The target was the putative pre-16S rRNA nuclease of Desulforudis audaxviator.

Target sequence: MRLMGLDIGDRRIGVALTDENGVAAYPLEVLERTSPEKDLRRITEIIDQYGVERVVAGLPKTLSGQIGPQGDKVLSFLDKLRVRSTVPVITWDERLTTAEVEKLLVSADLGRRRRRKVVDKLAATLILNSYLNSRKSGRNT

Starting nanobody, numbered sequentially rather than by an antibody scheme: QLQLVESGGGLVQAGGSMRLSCAASRNMNNSVMGWHRQAPGKQRELVAKILRSITYYADSVKGRFTISRDNTKNTVYLQMNSLKVEDTAVYYCAAYELNSVEIYWGQGTQVTVSS

Co-folded model of the target and the binder:
């Protein structure tokens, strides 16, 4: 089962895939957002091209664990994706994954602009890996 | 736990109209509801989906088919106009619970369009 990971930001969407067995995640591309219609079309093209069977989208939450304005934007976009998608679209909590990666990249002494590029590229992969790890422990989905 | 029952299928002449209904066993106001179809020897394909007020249609049915729902009856409808022979298929109702991998399917209803 090939899965897709999504990191939906204001300006960019990070896309990751697994292998066809759903074992290892890798970054595929970073979409520069233009319009919802074009963004959604590219995502569905990738779903079709690679035979994706499940989409896992990061859901940003506040430090208190509530859905804030950024999470609301993600959910609004996902509603539009869900009516187009032929495969399940689920949300996954991303509170710690991006922060952990950024912390590691700061320790590696990368510049701020380069760190942002790496974080954007890896974020969808980390969301997908977090989801895959929860499945190995026998939890949810 | 969730049951979907389709009705309204049958035989219709090309150019005619037909309305399919899908009754859900519980409230589905916050779920994606949709219609798929499978013609003989072909893969099942998406026809239309609805989530709240957001709709989506396959290109092959755009302008001819309309999906709608009545939340008071837990029912989703597919109005099919200007029917063509290539619309002949078994039509399945589907429900997608938000944030779940479960897809619930009805048993299907046959639509046959004669020339």
């Amino acid at each position: 089962m090939r899965l897709m990971g999504l990191d939906i930001g204001d300006r960019r969407i990070g896309v990751a895939l697994t292998d066809e067995n759903g074992v290892a995640a890798y970054p595929l591309e970073v979409l520069e957002r233009t319009s919802p219609e074009k963004d959604l079309r590219r995502i569905t093209e990738i779903i079709d091209q690679y035979g994706v069977e499940r989409v896992v989208a990061g859901l940003p939450k506040t430090l208190s664990g509530q859905i804030g304005p950024q999470g609301d934007k993600v959910l609004s976009f996902l509603d539009k994706l869900r009516v187009r998608s032929t495969v399940p679209v689920i949300t996954w909590d991303e509170r710690l994954t991006t922060a952990e990666v950024e912390k590691l990249l700061v320790s590696a002494d990368l510049g701020r602009r380069r760190r942002r590029k790496v974080v954007d590229k890896l974020a969808a992969t980390l969301i997908l890996n977090s989801y895959l790890n929860s499945r190995k422990s026998g939890r949810n989905t | 736990q969730l049951q979907l029952v389709e009705s309204g299928g049958g035989l219709v002449q090309a150019g005619g109209s037909m309305r399919l209904s899908c009754a859900a066993s519980r409230n589905m106001n916050n779920s994606v509801m949709g219609w798929h179809r499978q013609a003989p020897g072909k893969q099942r394909e998406l026809v239309a989906k609805i989530l709240r007020s957001i709709t989506y249609y396959a290109d092959s049915v755009k302008g001819r088919f309309t999906i709608s729902r009545d939340n008071t009856k837990n029912t989703v409808y597919l109005q099919m106009n200007s029917l063509k022979v290539e619309d002949t298929a078994v039509y399945y109702c589907a429900a997608y619970e938000l944030n779940s991998v479960e897809i619930y399917w009805g048993q299907g209803t046959q639509v046959t369009v004669s020339s």

Nothing was measured in the laboratory; all structures and effects on binding were predicted by a model.

## Mutant 1

The binder received arginine in place of Thr55 in CDR2 and phenylalanine in place of Ser100 in CDR3. Thr55 had grazed target Val83, and Ser100 target Pro88 and Ile90. Against the starting design, predicted binding was far weaker. No reliable pose emerged; perhaps one or both larger side chains did not fit.

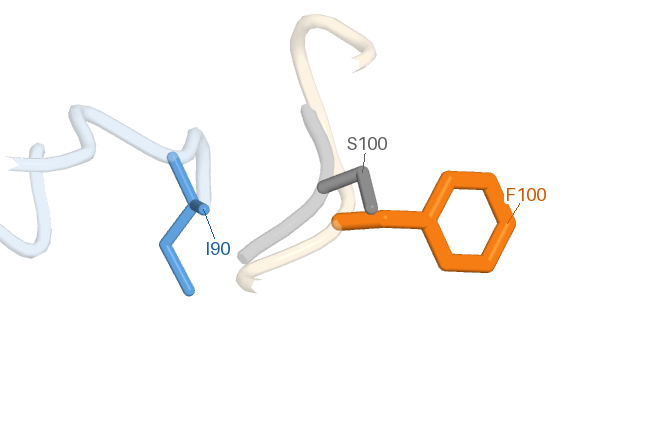
Phenylalanine (orange) in place of Ser100 (gray), with target Ile90 (blue). In every panel, a dashed line is a polar contact in that particular model; the discussion ignores those that don't recur across predictions.

## Mutant 2

This mutant had leucine in place of Ile54 in CDR2 and proline in place of Val101 in CDR3. Ile54 had rested against Asp79 and Val83 on a target helix, and Val101 against Arg54 on a target strand. The pair strengthened modelled binding and became the running best. Both positions kept their contacts, and Leu54 also reached target Lys80. Leucine may have fitted the helix better, or proline may have stiffened its loop.

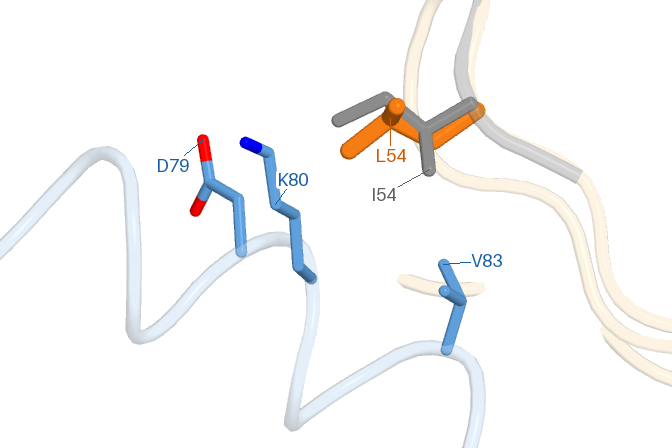
Leucine in place of Ile54, with target Asp79, Lys80 and Val83.

## Mutant 3

CDR3 received glutamine in place of both Leu98 and Asn99. Leu98 had held target Arg82 through packing and a backbone hydrogen bond, while Asn99 had only brushed target Arg82, Ile90 and Thr91. The predicted effect, relative to the running best, was to reduce binding. Gln99 hydrogen-bonded to target Thr91, but Gln98 scarcely met Arg82, suggesting that a nonpolar side chain better suited the arginine's hydrocarbon stem.

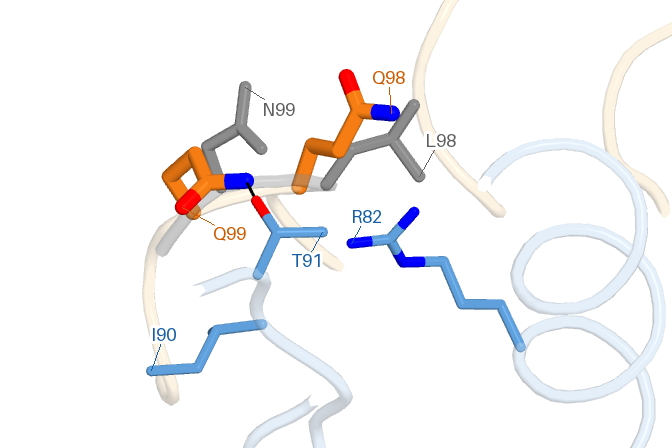
Glutamine in place of Leu98 and Asn99, with target Arg82, Ile90 and Thr91.

## Mutant 4

The replacements were serine in place of Asn30, glycine in place of Leu54, threonine in place of Tyr96 and proline in place of Leu98. Leu54 and Leu98 had gripped the target helix, Tyr96 had skimmed a target loop, and Asn30 had no lasting contact. Computed affinity declined sharply. The complex could not be placed with confidence, plausibly because both leucines were gone.

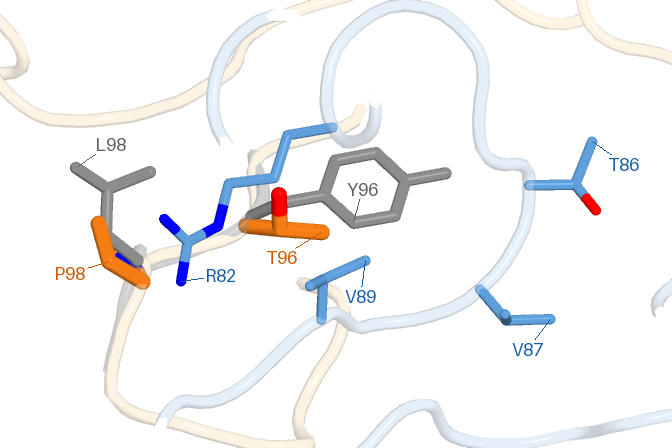
Proline in place of Leu98 and threonine in place of Tyr96, overlaid on the earlier pose, with target Arg82, Thr86 and Val87.

## Mutant 5

Asparagine went in place of Tyr96, a CDR3 residue that had lightly touched target Thr86 and Val87. This raised predicted affinity, giving a new running best. Asn96 only grazed target Pro88 and Val89, but binder Leu51 now packed against target Arg82, binder Asn99 hydrogen-bonded to it, and binder Pro101 reached target Ile90. Removing the bulky ring probably let other residues settle closer.

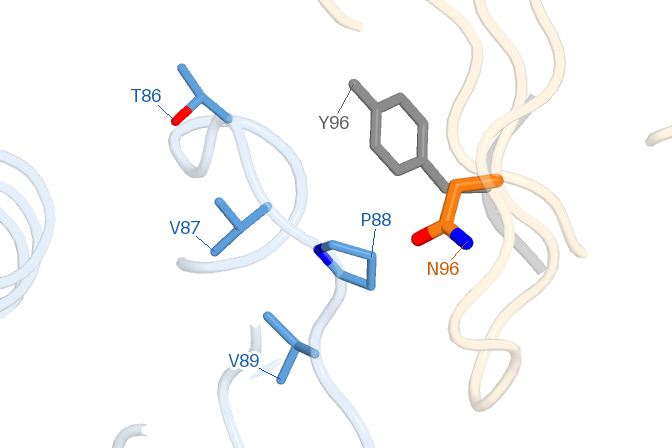
Asparagine in place of Tyr96, with target Thr86 through Val89.

## Mutant 6

Next came tyrosine in place of Lys49 in CDR2 and asparagine in place of Pro101. Lys49 had hydrogen-bonded to the target backbone at Arg82 and Ser85 and leaned on Val83; Pro101 had lain against target Arg54 and Ile90. Versus the running best, modelled binding was much weaker. No dependable pose was found. Lysine's flexible, charged tip suits backbone carbonyls, which a rigid tyrosine may have failed to reach.

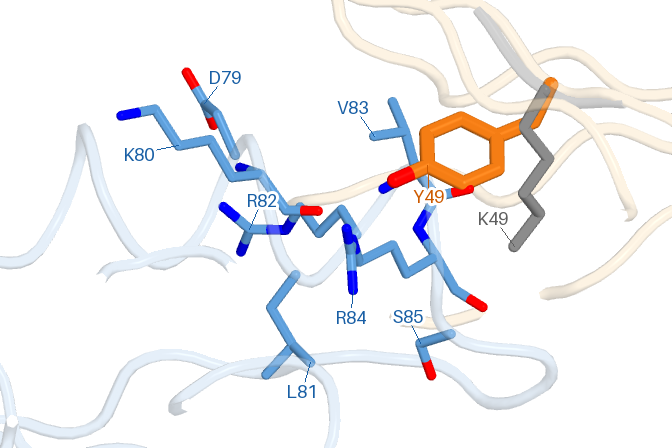
Tyrosine in place of Lys49, overlaid on the earlier pose, with target Asp79 through Ser85.

## Mutant 7

This mutant carried glycine in place of Ser31, alanine in place of Tyr56, isoleucine in place of Leu98 and valine in place of Ile103. Ser31 had no steady partner; Tyr56 had contacted target Val83 and Arg84, Leu98 target Arg82, and Ile103 target Pro88. Together they strengthened predicted binding and were carried forward.

Ala56 kept only Val83, Val103 kept Pro88, and Ile98 both packed against Arg82 and made a backbone hydrogen bond to it. Binder Asn99 gained packing against target Ile90 and Thr91, although it and binder Lys49 lost hydrogen bonds to Arg82. CDR3 may have seated better, but no single replacement could be credited.

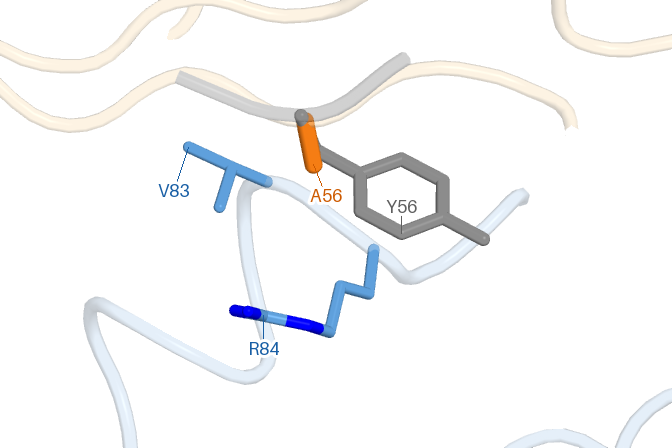
Alanine in place of Tyr56, with target Val83 and Arg84.

## Mutant 8

The binder took serine in place of Asn30, alanine in place of Leu51, proline in place of Ile98 and tyrosine in place of Asn99. Leu51 had covered target Asp79 and Arg82, Ile98 had held Arg82, and Asn99 had hydrogen-bonded to target Thr91's backbone and side chain. The expected effect was a large reduction in binding. No trustworthy pose remained; lost helix packing and strand hydrogen bonds were both plausible causes.

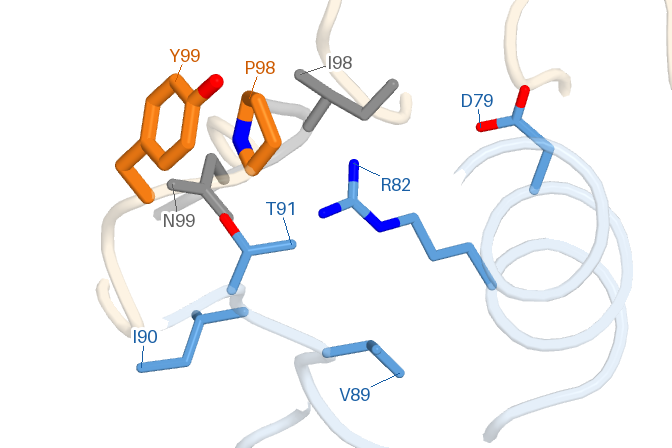
Tyrosine in place of Asn99 and proline in place of Ile98, with target Arg82, Ile90 and Thr91.

## Mutant 9

Tryptophan went in place of Pro101, which had rested on target Arg54. Predicted affinity held about steady, and the running best stayed. The ring touched target Arg54, Val55, Val56, Pro88 and Ile90, and packed against and hydrogen-bonded to Tyr131. Binder Asn99 gained a hydrogen bond to target Arg82 but lost its strand packing, and binder Ile98 lost its backbone bond. Gains and losses apparently cancelled.

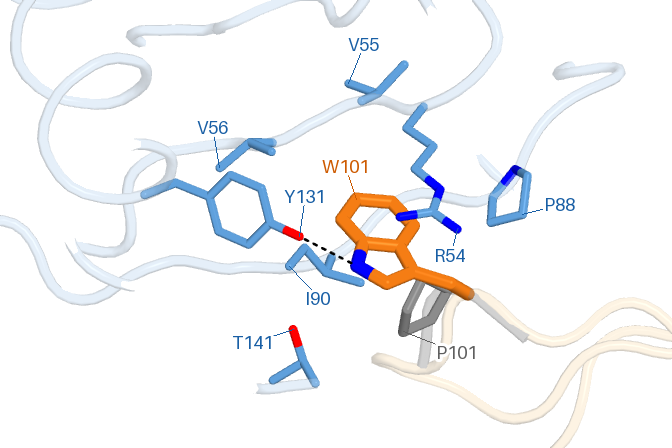
Tryptophan in place of Pro101, with target Arg54, Pro88, Ile90 and Tyr131.

## Mutant 10

Here alanine stood in place of Leu54 and proline in place of Ile98. Leu54 had spanned target Asp79, Lys80 and Val83, and Ile98 had engaged target Arg82. This greatly lowered computed affinity. Ala54 kept the same partners, but Pro98 hardly reached Arg82, and the binder's framework Leu46 left target Thr86. Proline restricts the backbone and lacks an amide hydrogen, which could explain the lost hydrogen bond; alanine may also have buried less surface.

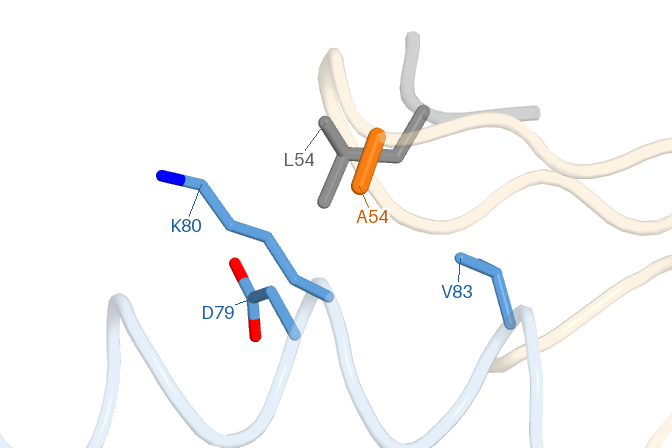
Alanine in place of Leu54, with target Asp79, Lys80 and Val83.

## Mutant 11

Glutamine went in place of Ile98, the partner of target Arg82, and tryptophan in place of Asn99, the partner of target Ile90 and Thr91. Compared with the running best, predicted binding was weaker. Trp99 packed broadly, reaching target Leu75 and Leu78, but made no hydrogen bonds to Thr91. Gln98 only skimmed Arg82, and binder Leu51 lost it. The extra surface seemingly could not repay these losses.

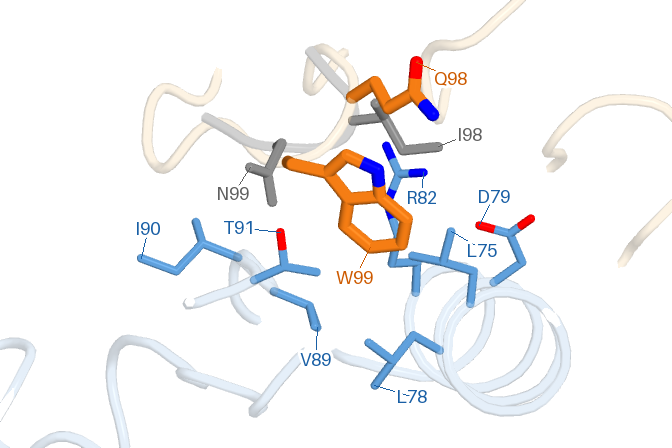
Tryptophan in place of Asn99 and glutamine in place of Ile98, with target Leu75, Leu78, Arg82 and Thr91.

## Mutant 12

This mutant had arginine in place of Leu54, leucine in place of Ala56, isoleucine in place of Ser100 and leucine in place of Val103. Leu54 and Ala56 had shared target Val83, while Val103 had pressed on target Pro88, which Ser100 grazed. The set severely weakened modelled binding. The pose was uncertain, so crowding, or repulsion between the new arginine and target Lys80, remained guesses.

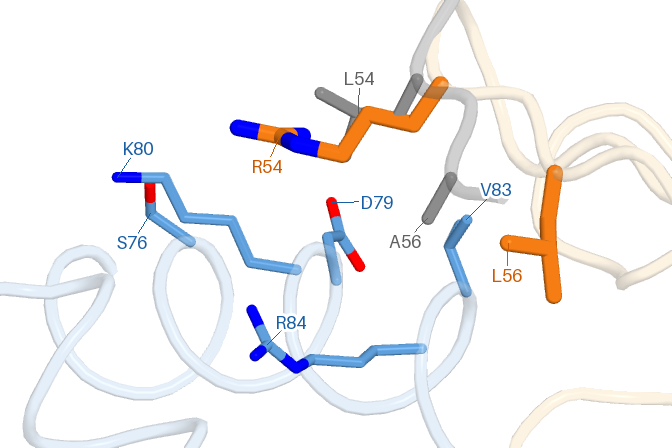
Arginine in place of Leu54 and leucine in place of Ala56, with target Asp79, Lys80 and Val83.

## Mutant 13

Lysine went in place of Leu51, which had lain on target Asp79 and Arg82, and serine in place of Asn99, which had bonded to target Thr91. The predicted effect was to cut binding drastically. No convincing complex was obtained. Arg82 may have repelled the lysine, and serine may have been too short to reproduce asparagine's bonds.

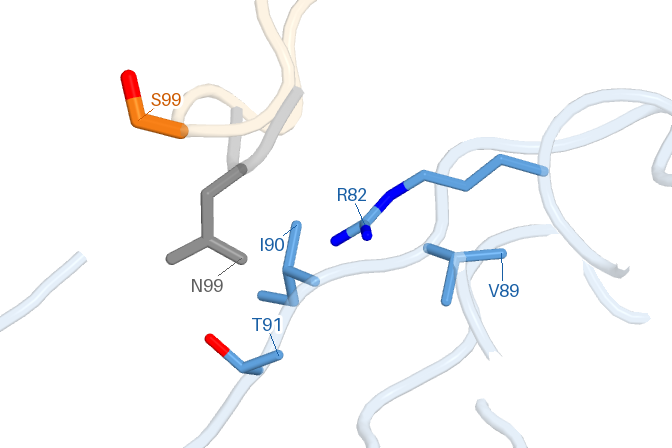
Serine in place of Asn99, overlaid on the earlier pose, with target Arg82, Ile90 and Thr91.

## Mutant 14

The only replacement was glycine in place of Leu54, which had covered target Asp79, Lys80 and Val83. Expected affinity declined steeply. Although no reliable pose emerged, this mutant isolated the position's importance. Glycine probably removed packing against the helix and loosened CDR2.

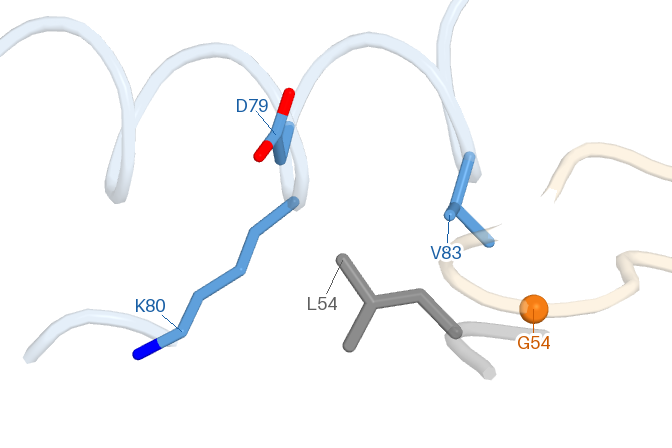
Glycine in place of Leu54, with target Asp79, Lys80 and Val83.

## Mutant 15

The binder received valine in place of Ile50, glutamate in place of Leu51, arginine in place of Leu54 and aspartate in place of Pro101. Ile50 had brushed target Val83, both leucines had lain along the helix, and Pro101 had met target Arg54. These lowered predicted affinity by a wide margin. The pose was unresolved, but burying charges where nonpolar residues had packed was probably costly, even beside charged target residues.

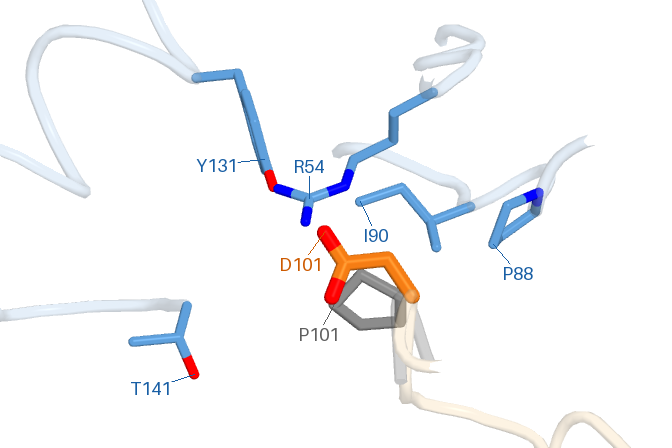
Aspartate in place of Pro101, overlaid on the earlier pose, with target Arg54, Pro88 and Ile90.

## Mutant 16

This mutant had tyrosine in place of Ala56, threonine in place of Asn96, leucine in place of Ile98 and valine in place of Pro101. The old residues had touched target Val83, Pro88 (faintly), Arg82 and Arg54, respectively. Against the running best, computed binding was weaker. Tyr56 added target Arg84, Val101 added target Ile90, and binder Lys49 regained its bond to Arg82's backbone. Thr96 had no steady contact and Leu98 lacked the backbone hydrogen bond, but the contacts did not clearly explain the decline.

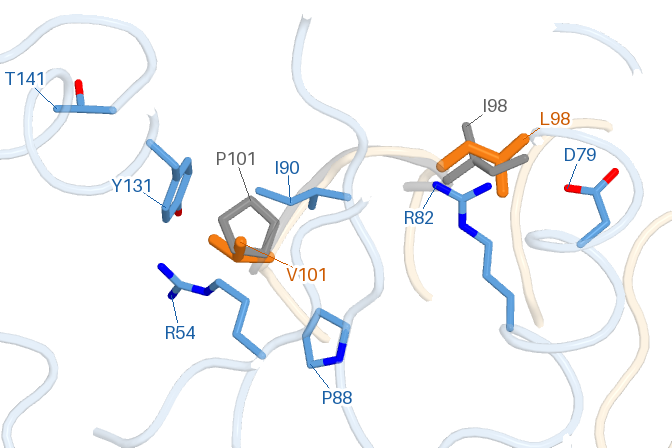
Valine in place of Pro101 and leucine in place of Ile98, with target Arg54, Arg82 and Ile90.

## The design and the target

Mutant 7, which retained the replacements of mutants 2 and 5, was best overall and was predicted to bind far better than the start, with a confidently modelled interface.

Final sequence: QLQLVESGGGLVQAGGSMRLSCAASRNMNNGVMGWHRQAPGKQRELVAKILRSLTAYADSVKGRFTISRDNTKNTVYLQMNSLKVEDTAVYYCAANEINSPEVYWGQGTQVTVSS

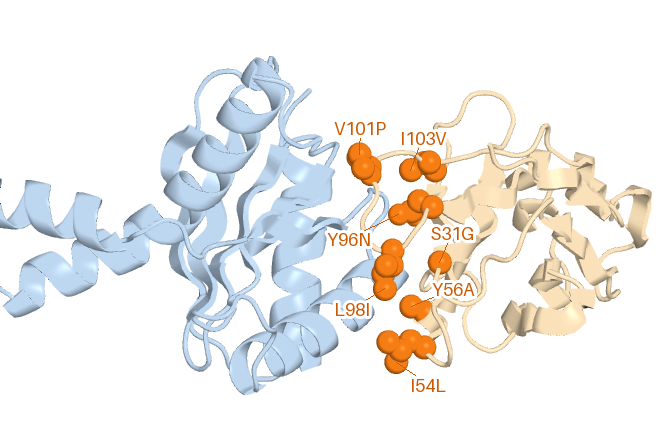
The final complex, with the target pale blue, the binder pale orange and side chains that differ from the start as orange spheres.

The predictions favored nonpolar packing along the target helix from Asp79 to Val83, supplied by binder Val32, Leu51, Leu54, Ala56 and Ile98, with the clearest evidence for Leu54. Specific polar contacts accompanied it: binder Arg52 formed a salt bridge with target Asp79, binder Lys49 bonded to target Ser85's backbone, and binder Asn99 bonded to target Thr91. Binder Leu46, Pro101 and Val103 covered target Thr86, Arg54 and Pro88, respectively.

Binder position 96 did better with asparagine than tyrosine, while 101 tolerated tryptophan without benefit. The predictions disfavored glycine at binder position 54, as well as combinations that put charges at 51 or 54, put proline or glutamine at 98, or replaced Lys49 or Asn99.